# Nanobody substitutions against ribosomal RNA large subunit methyltransferase H

The target, ribosomal RNA large subunit methyltransferase H from Bacteroidota: MKVVFLVTGKDAEQWITVGVEKYSGRIGKYVPFEYVVIPEVRQKKTINDAAVVKEKEGVALLNRIQDSDYLVLLDQRGNKHTSESFAEWFQGMMNRSLKRCVFVAGGAWGFSEKVYQRANFMLSLSDMTFNHQVIRIMFLEQLYRALTILRGEPYHHE

The starting nanobody: EVQLVESGGGVVQPGGSLRLSCAASGFSIEYFPLYWYRQAAGIERELIASIMDGRPPYYVDSVKGRFTISRDNSENTMYLQMNSLRAEDTGLYYCAARDLHSPGGRTYWGQGTLVTVSS

Predicted structure:
Amino acid sequence: MKVVFLVTGKDAEQWITVGVEKYSGRIGKYVPFEYVVIPEVRQKKTINDAAVVKEKEGVALLNRIQDSDYLVLLDQRGNKHTSESFAEWFQGMMNRSLKRCVFVAGGAWGFSEKVYQRANFMLSLSDMTFNHQVIRIMFLEQLYRALTILRGEPYHHE
Amino acid sequence: EVQLVESGGGVVQPGGSLRLSCAASGFSIEYFPLYWYRQAAGIERELIASIMDGRPPYYVDSVKGRFTISRDNSENTMYLQMNSLRAEDTGLYYCAARDLHSPGGRTYWGQGTLVTVSS
């Protein structure tokens, strides 16, 4: 199973990029992994309508999604997990013979209606609100932690 | 078992109003994306409105300003208030819920309620 992490929004600050590269590299030692940034759509005129930006981001996101993909949205309305239950859930995904499991962190405006209709699952990282770039590191660290738990490696117990 | 049951369809004159209900059982609607779809004869089922907690409702352009989607979590029921009805609004109306909380990821559908707009 290949894991893909898709993010939409602005270019990340340097410290975010360094963190993403660190955990992506670690994850890649356990599973086939790809990190993809979908750039924010810009126009000559300022767009004041959040719904227009959300819809354009949704189209760009869905163009990257194959029909067979299992699509997981990072959304606070989703299921919550402990680190152990997330590891068990992820093992369950690997046991389903999925070709690609795609995790998505949205931009500042959230997901379009068509993205929710296409999605297969929602995952909550926290009830608190976090910056959309910080969420990238939070997710990748939790995915790495889940992989270390499944392999019985000394990271989670530190 | 998950069930969605629509009610409130009927025959109404152009310019009239109807209120559709979608009663859910077997899950709490609070955390689910909820939808109203419409199917006219010979046409594919189309999304007309959606609602999810913490977001503004969505409407297709043909019903904006005439239809209002709402929910009552304490009654586990979604509603569609339809005003200024037109002949083009005639069709079978379905409610649906997208289950993004089970690994299977499925859509639950109601049986539909018929709305007829005729003079």

The site spans target helices (including Trp89, Met93, Arg96, Glu113, Tyr116 and Gln117), strands (Tyr70, Phe121, Met122) and loops (Arg77 to Asn79, Ala119, Asn120). Numbering is sequential along each chain, not by antibody convention.

All structures and outcomes here are computed, with no affinity measurements behind them. Each round modifies the parent, the best design so far, and is compared with it.

## Round 1

What do Tyr35Trp in CDR1 and Arg98Lys in CDR3 do together?

Predicted affinity increases, and both are kept. Trp35 preserves tyrosine's hydrogen bond to target Glu113 and contact with Gln117. Lys98 bonds to the target backbone at Ala119, as arginine does, and also at Gln117. Binder Tyr37 and His101 gain hydrogen bonds too. This richer network may explain the gain, but neither substitution is tested alone.

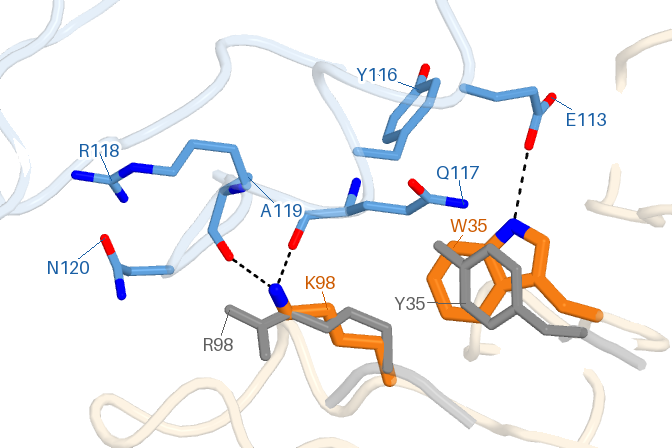
Tyr35Trp and Arg98Lys, with old side chains gray, new ones orange, and target residues including Glu113, Gln117 and Ala119 blue. The close-ups each come from a single predicted structure, whose polar contacts are dashed; the text follows the consensus of the predictions, so the two can differ.

## Round 2

How does Pro103Tyr in CDR3 fare?

It ranks lower, so proline stays. Tyr103 retains backbone hydrogen bonds to target Tyr70 and Arg96, and extends the packing from target Met93 to Trp89 and Arg96. These added contacts do not explain the decline.

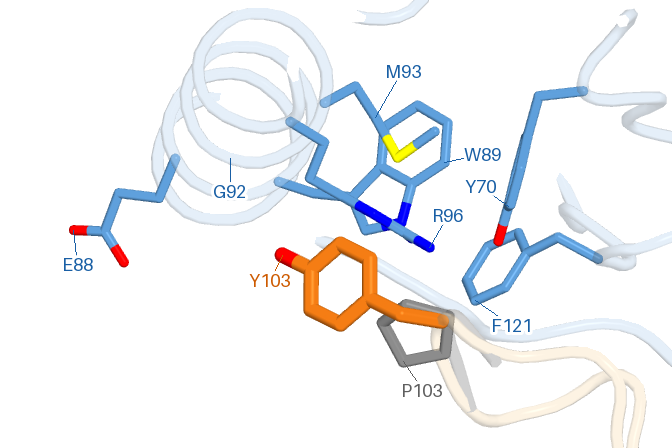
Pro103Tyr near target Tyr70, Trp89, Met93 and Arg96.

## Round 3

What if His101Ser accompanies Pro103Tyr in CDR3?

Predicted affinity decreases sharply, and the parent stands. The variant cannot be placed reliably on the target. In the parent, His101 lies along target Gly78 and Asn79 and bonds to the backbone of Arg77; serine may be too short to replace it.

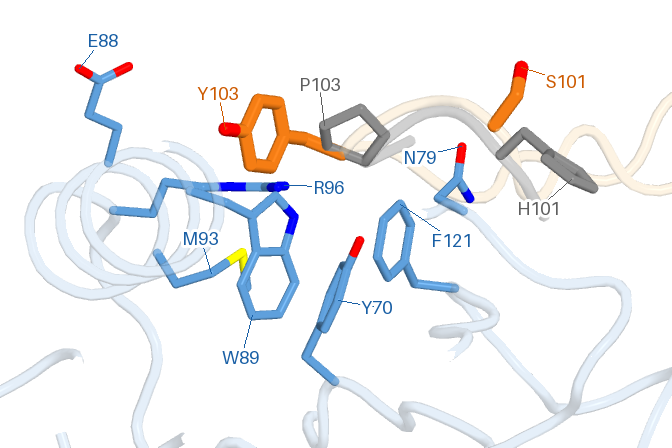
His101Ser and Pro103Tyr with target Tyr70, Asn79, Met93 and Arg96.

## Round 4

What is the effect of Ser102Phe in CDR3?

The predicted effect is negative, and serine remains. Either side chain only grazes the target, but with phenylalanine, neighboring Pro103 loses its contacts with target Met93 and Arg96. The bulky ring may shift the loop without finding a surface of its own.

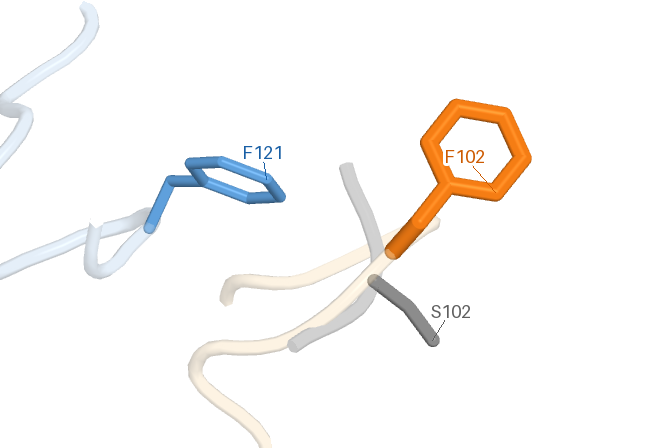
Ser102Phe beside target Phe121.

## Round 5

Where does Arg55Gln in CDR2, paired with Pro103Thr in CDR3, rank?

The pair ranks lower and is dropped. Thr103 reproduces proline's contacts. Gln55 rests against target Arg77, giving up arginine's salt bridge to target Glu113, contact with Tyr116 and bond to the Phe111 backbone. The lost charge is a plausible cause, though it is not isolated here.

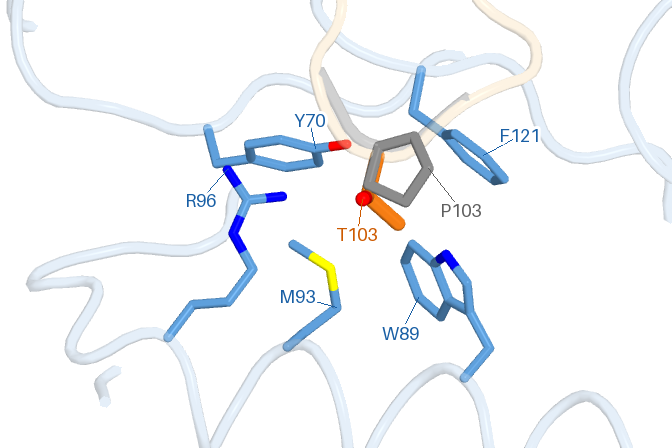
Pro103Thr with target Tyr70, Met93 and Arg96.

## Round 6

What follows from Ser50Arg in CDR2?

It is predicted to impair binding severely, so serine stays. A salt bridge replaces serine's hydrogen bond to target Glu113, but binder Arg55 loses its own bridge there and pairs with target Asp75. Binder Met52 also leaves target Arg77. The long side chain probably displaces its neighbors, outweighing the charge match.

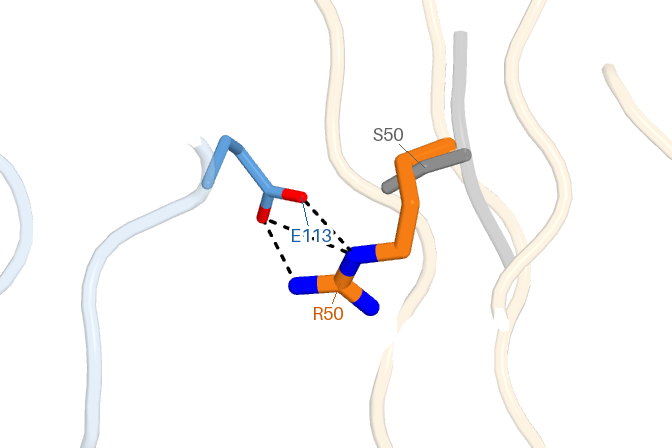
Ser50Arg beside target Glu113.

## Round 7

How does Leu100Tyr in CDR3 compare with the parent?

It ranks far lower and is discarded. Leu100 nestles against target Ala119 through Met122 and forms a backbone-to-backbone hydrogen bond with Met122. Tyrosine may be too large for this spot, although the variant yields no dependable model to confirm that.

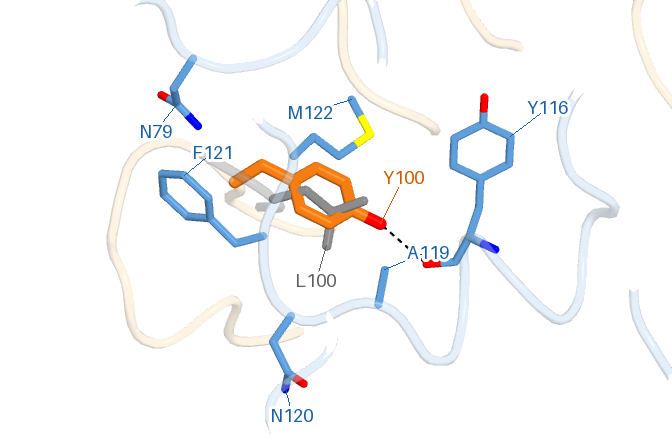
Leu100Tyr among target Ala119, Asn120, Phe121 and Met122.

## Round 8

What does Pro33Ile in CDR1 do?

It is predicted to improve binding and enters the parent. Proline has no consistent target contact, whereas isoleucine reaches target Tyr116. Nonpolar packing against that ring appears to outweigh the hydrogen bonds lost by binder Asp53 and Arg55.

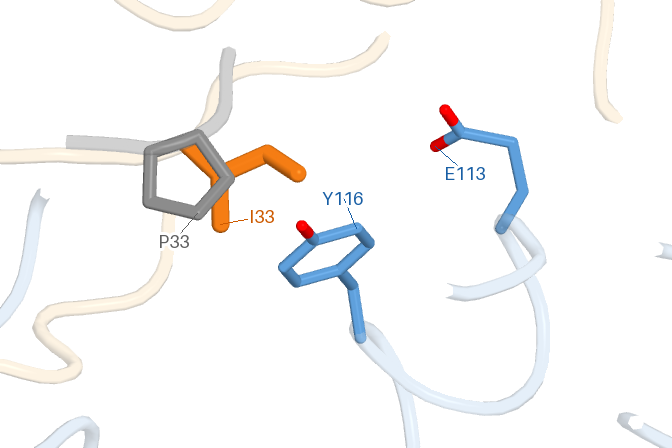
Pro33Ile near target Glu113 and Tyr116.

## Round 9

What happens with Arg55His in CDR2?

Predicted affinity decreases, and arginine is retained. Histidine hydrogen-bonds to target Arg77 and Tyr116 but forfeits the salt bridge to Glu113. As with glutamine, a shorter, largely neutral side chain seems a poorer partner for this acidic spot.

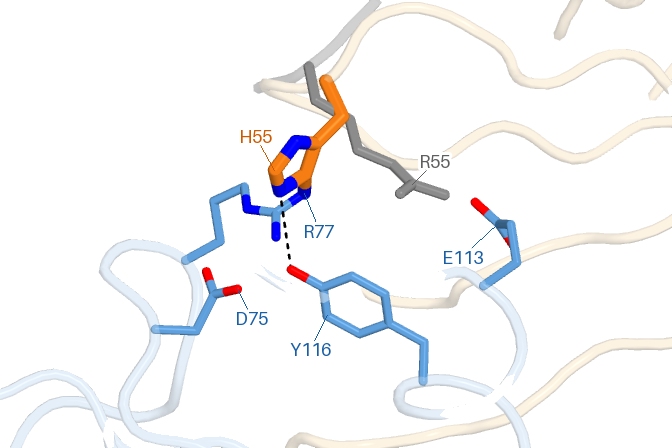
Arg55His with target Arg77, Glu113 and Tyr116.

## Round 10

Does Asp99Gln in CDR3 change the ranking?

The variant ranks lower, leaving the parent unchanged. Aspartate only brushes target Asn120, and glutamine has no lasting target contact. The interface offers no clear explanation; aspartate might support the loop's shape.

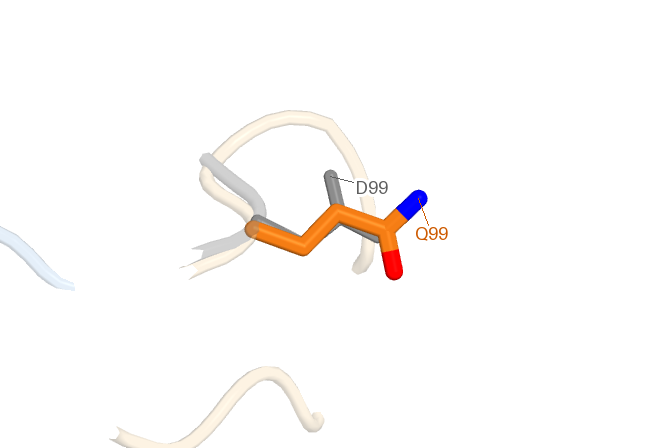
Asp99Gln, with no target residue close enough to draw.

## Round 11

What comes of reverting CDR1 with Trp35Tyr while adding His101Tyr in CDR3?

The combination is predicted to be harmful and is set aside. Tyr101 keeps histidine's contacts and adds target Met122. Tyr35 still touches target Gln117 but here lacks the hydrogen bond to Glu113. That loss may matter, though either substitution could be responsible.

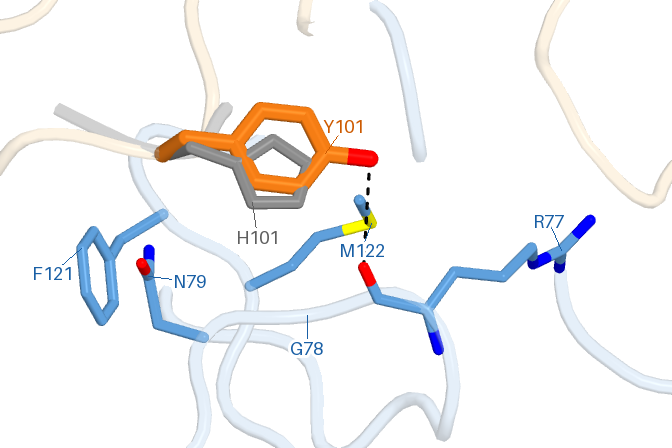
His101Tyr alongside target Arg77, Gly78, Asn79 and Met122.

## Round 12

How do Leu100Lys and Pro103Asn act together in CDR3?

Their predicted effect is strongly negative, and neither is kept. No reliable bound arrangement emerges. Placing lysine's charge where leucine meets nonpolar target Phe121 and Met122 is probably costly, but asparagine may contribute as well.

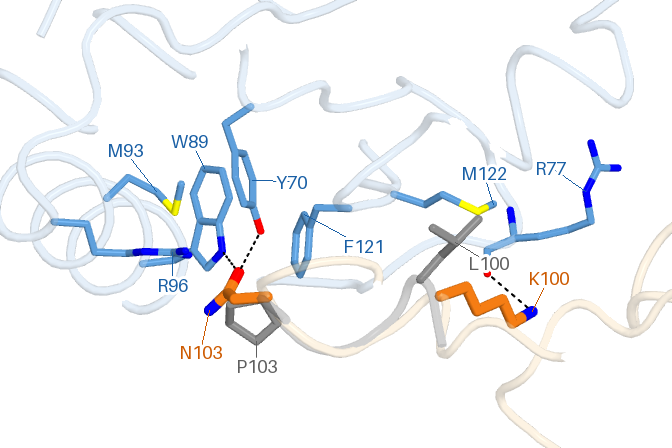
Leu100Lys and Pro103Asn with target Tyr70, Phe121 and Met122.

## Round 13

What does Met52Trp in CDR2 bring?

Predicted affinity decreases steeply, so methionine remains. Both residues touch target Arg77, Tyr116 and Met122. With tryptophan, however, binder Arg55 loses contact with target Tyr116 and sits near the like charge of target Arg77. The rigid ring may crowd a space that flexible methionine fits.

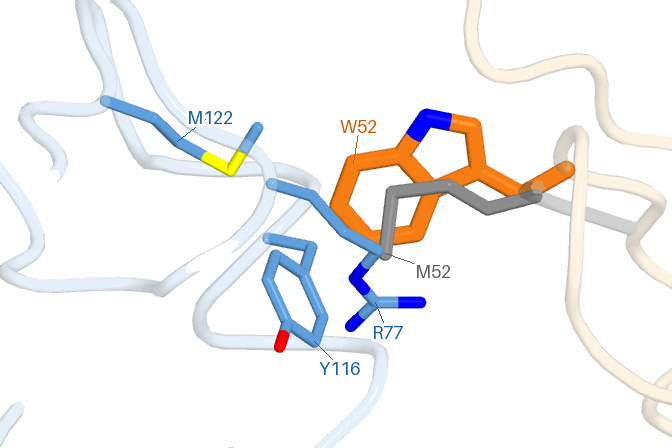
Met52Trp among target Arg77, Tyr116 and Met122.

## Round 14

How does the design respond to Tyr31Gly in CDR1?

It ranks higher and becomes the parent. Neither residue makes a persistent target contact, so the contacts leave this unexplained. Glycine's backbone freedom might help CDR1 settle.

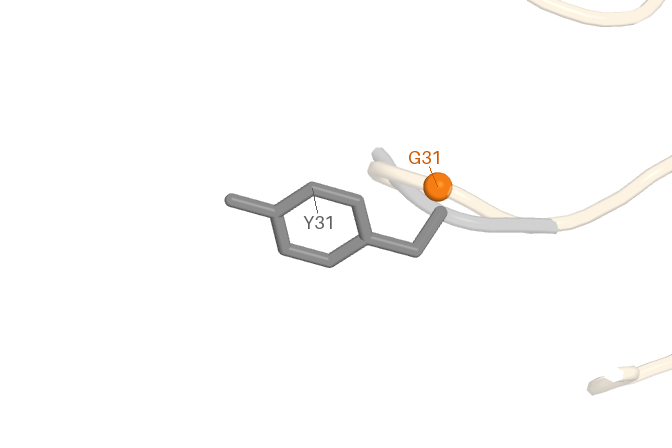
Tyr31Gly, with no target residue near enough to show.

## Round 15

What results from Leu100His in CDR3?

It is predicted to be very harmful, and leucine stays. Histidine keeps the backbone pairing with target Met122 and adds hydrogen bonds to the target backbone at Tyr116 and Ala119. Yet binder Met52 loses target Met122, and binder Pro103 loses target Phe121. Together with tyrosine and lysine, this suggests that leucine's shape and nonpolar surface matter more than extra polar bonds.

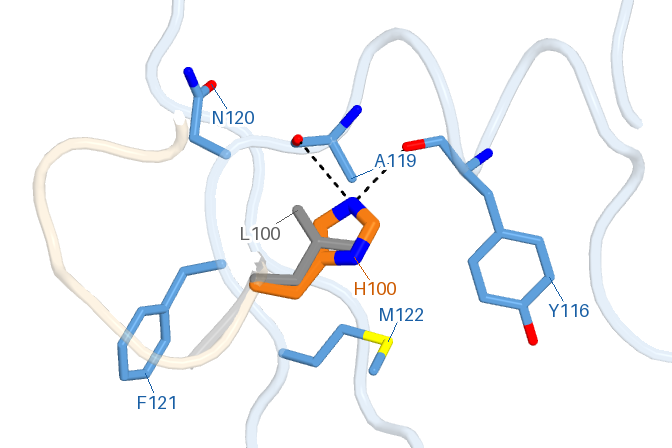
Leu100His with target Tyr116, Ala119, Phe121 and Met122.

## Round 16

What is the joint effect of Pro103Val and Gly104Asp in CDR3?

Predicted affinity increases, and both are adopted. Val103 keeps proline's contacts with target Tyr70 and Phe121, trades Met93 for Trp89, and loses the backbone bond to Arg96. Asp104 forms a salt bridge with target Arg96, which glycine only skims. Charge pairing and nonpolar packing may both help; their contributions cannot be separated.

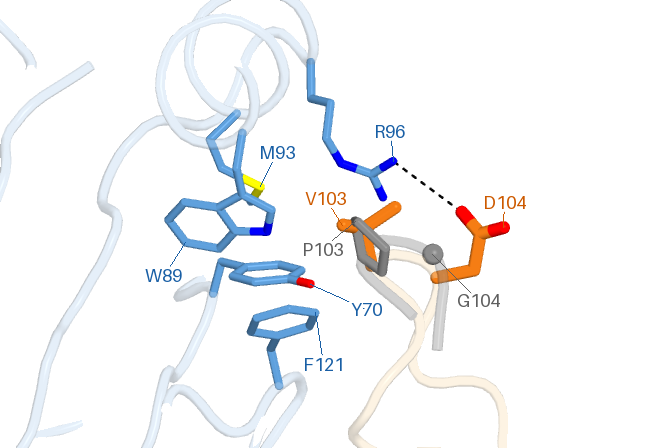
Pro103Val and Gly104Asp near target Tyr70, Trp89, Arg96 and Phe121.

## What the target wants

The best design carries Tyr31Gly, Pro33Ile, Tyr35Trp, Arg98Lys, Pro103Val and Gly104Asp, and ranks far higher than the start.

Its sequence: EVQLVESGGGVVQPGGSLRLSCAASGFSIEGFILWWYRQAAGIERELIASIMDGRPPYYVDSVKGRFTISRDNSENTMYLQMNSLRAEDTGLYYCAAKDLHSVDGRTYWGQGTLVTVSS

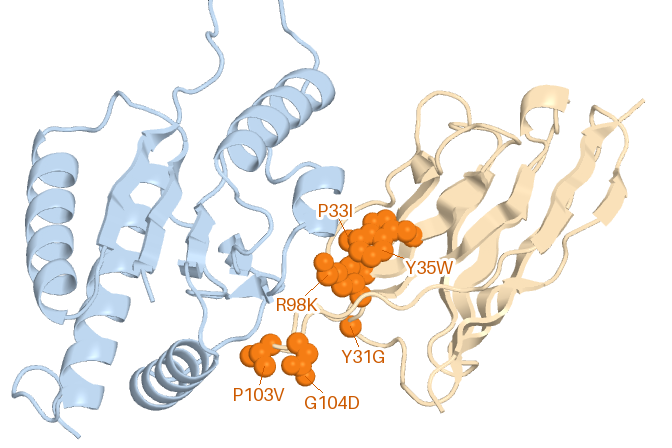
The final complex, with the target pale blue, the binder pale orange and side chains that differ from the start as orange spheres.

In CDR3, the predictions favor aliphatic Leu100 against target Met122, His101 along the target loop from Arg77 to Asn79, and Asp99 and small Ser102 left in place. Nonpolar Val103 and acidic Asp104 are favored as a pair, facing target Trp89 and Arg96.

Around target Glu113, Tyr116 and Gln117, they favor a binder with nonpolar Ile33, small polar Ser50, flexible Met52 and positive Arg55, plus the hydrogen-bond donors Trp35 and Lys98 taken together. Gly31 is preferred without a steady contact.

The predictions argue most strongly against bulk at binder positions 50 and 52, and aromatic or charged residues at 100. A new contact is a poor trade in these models when it unseats important neighbors.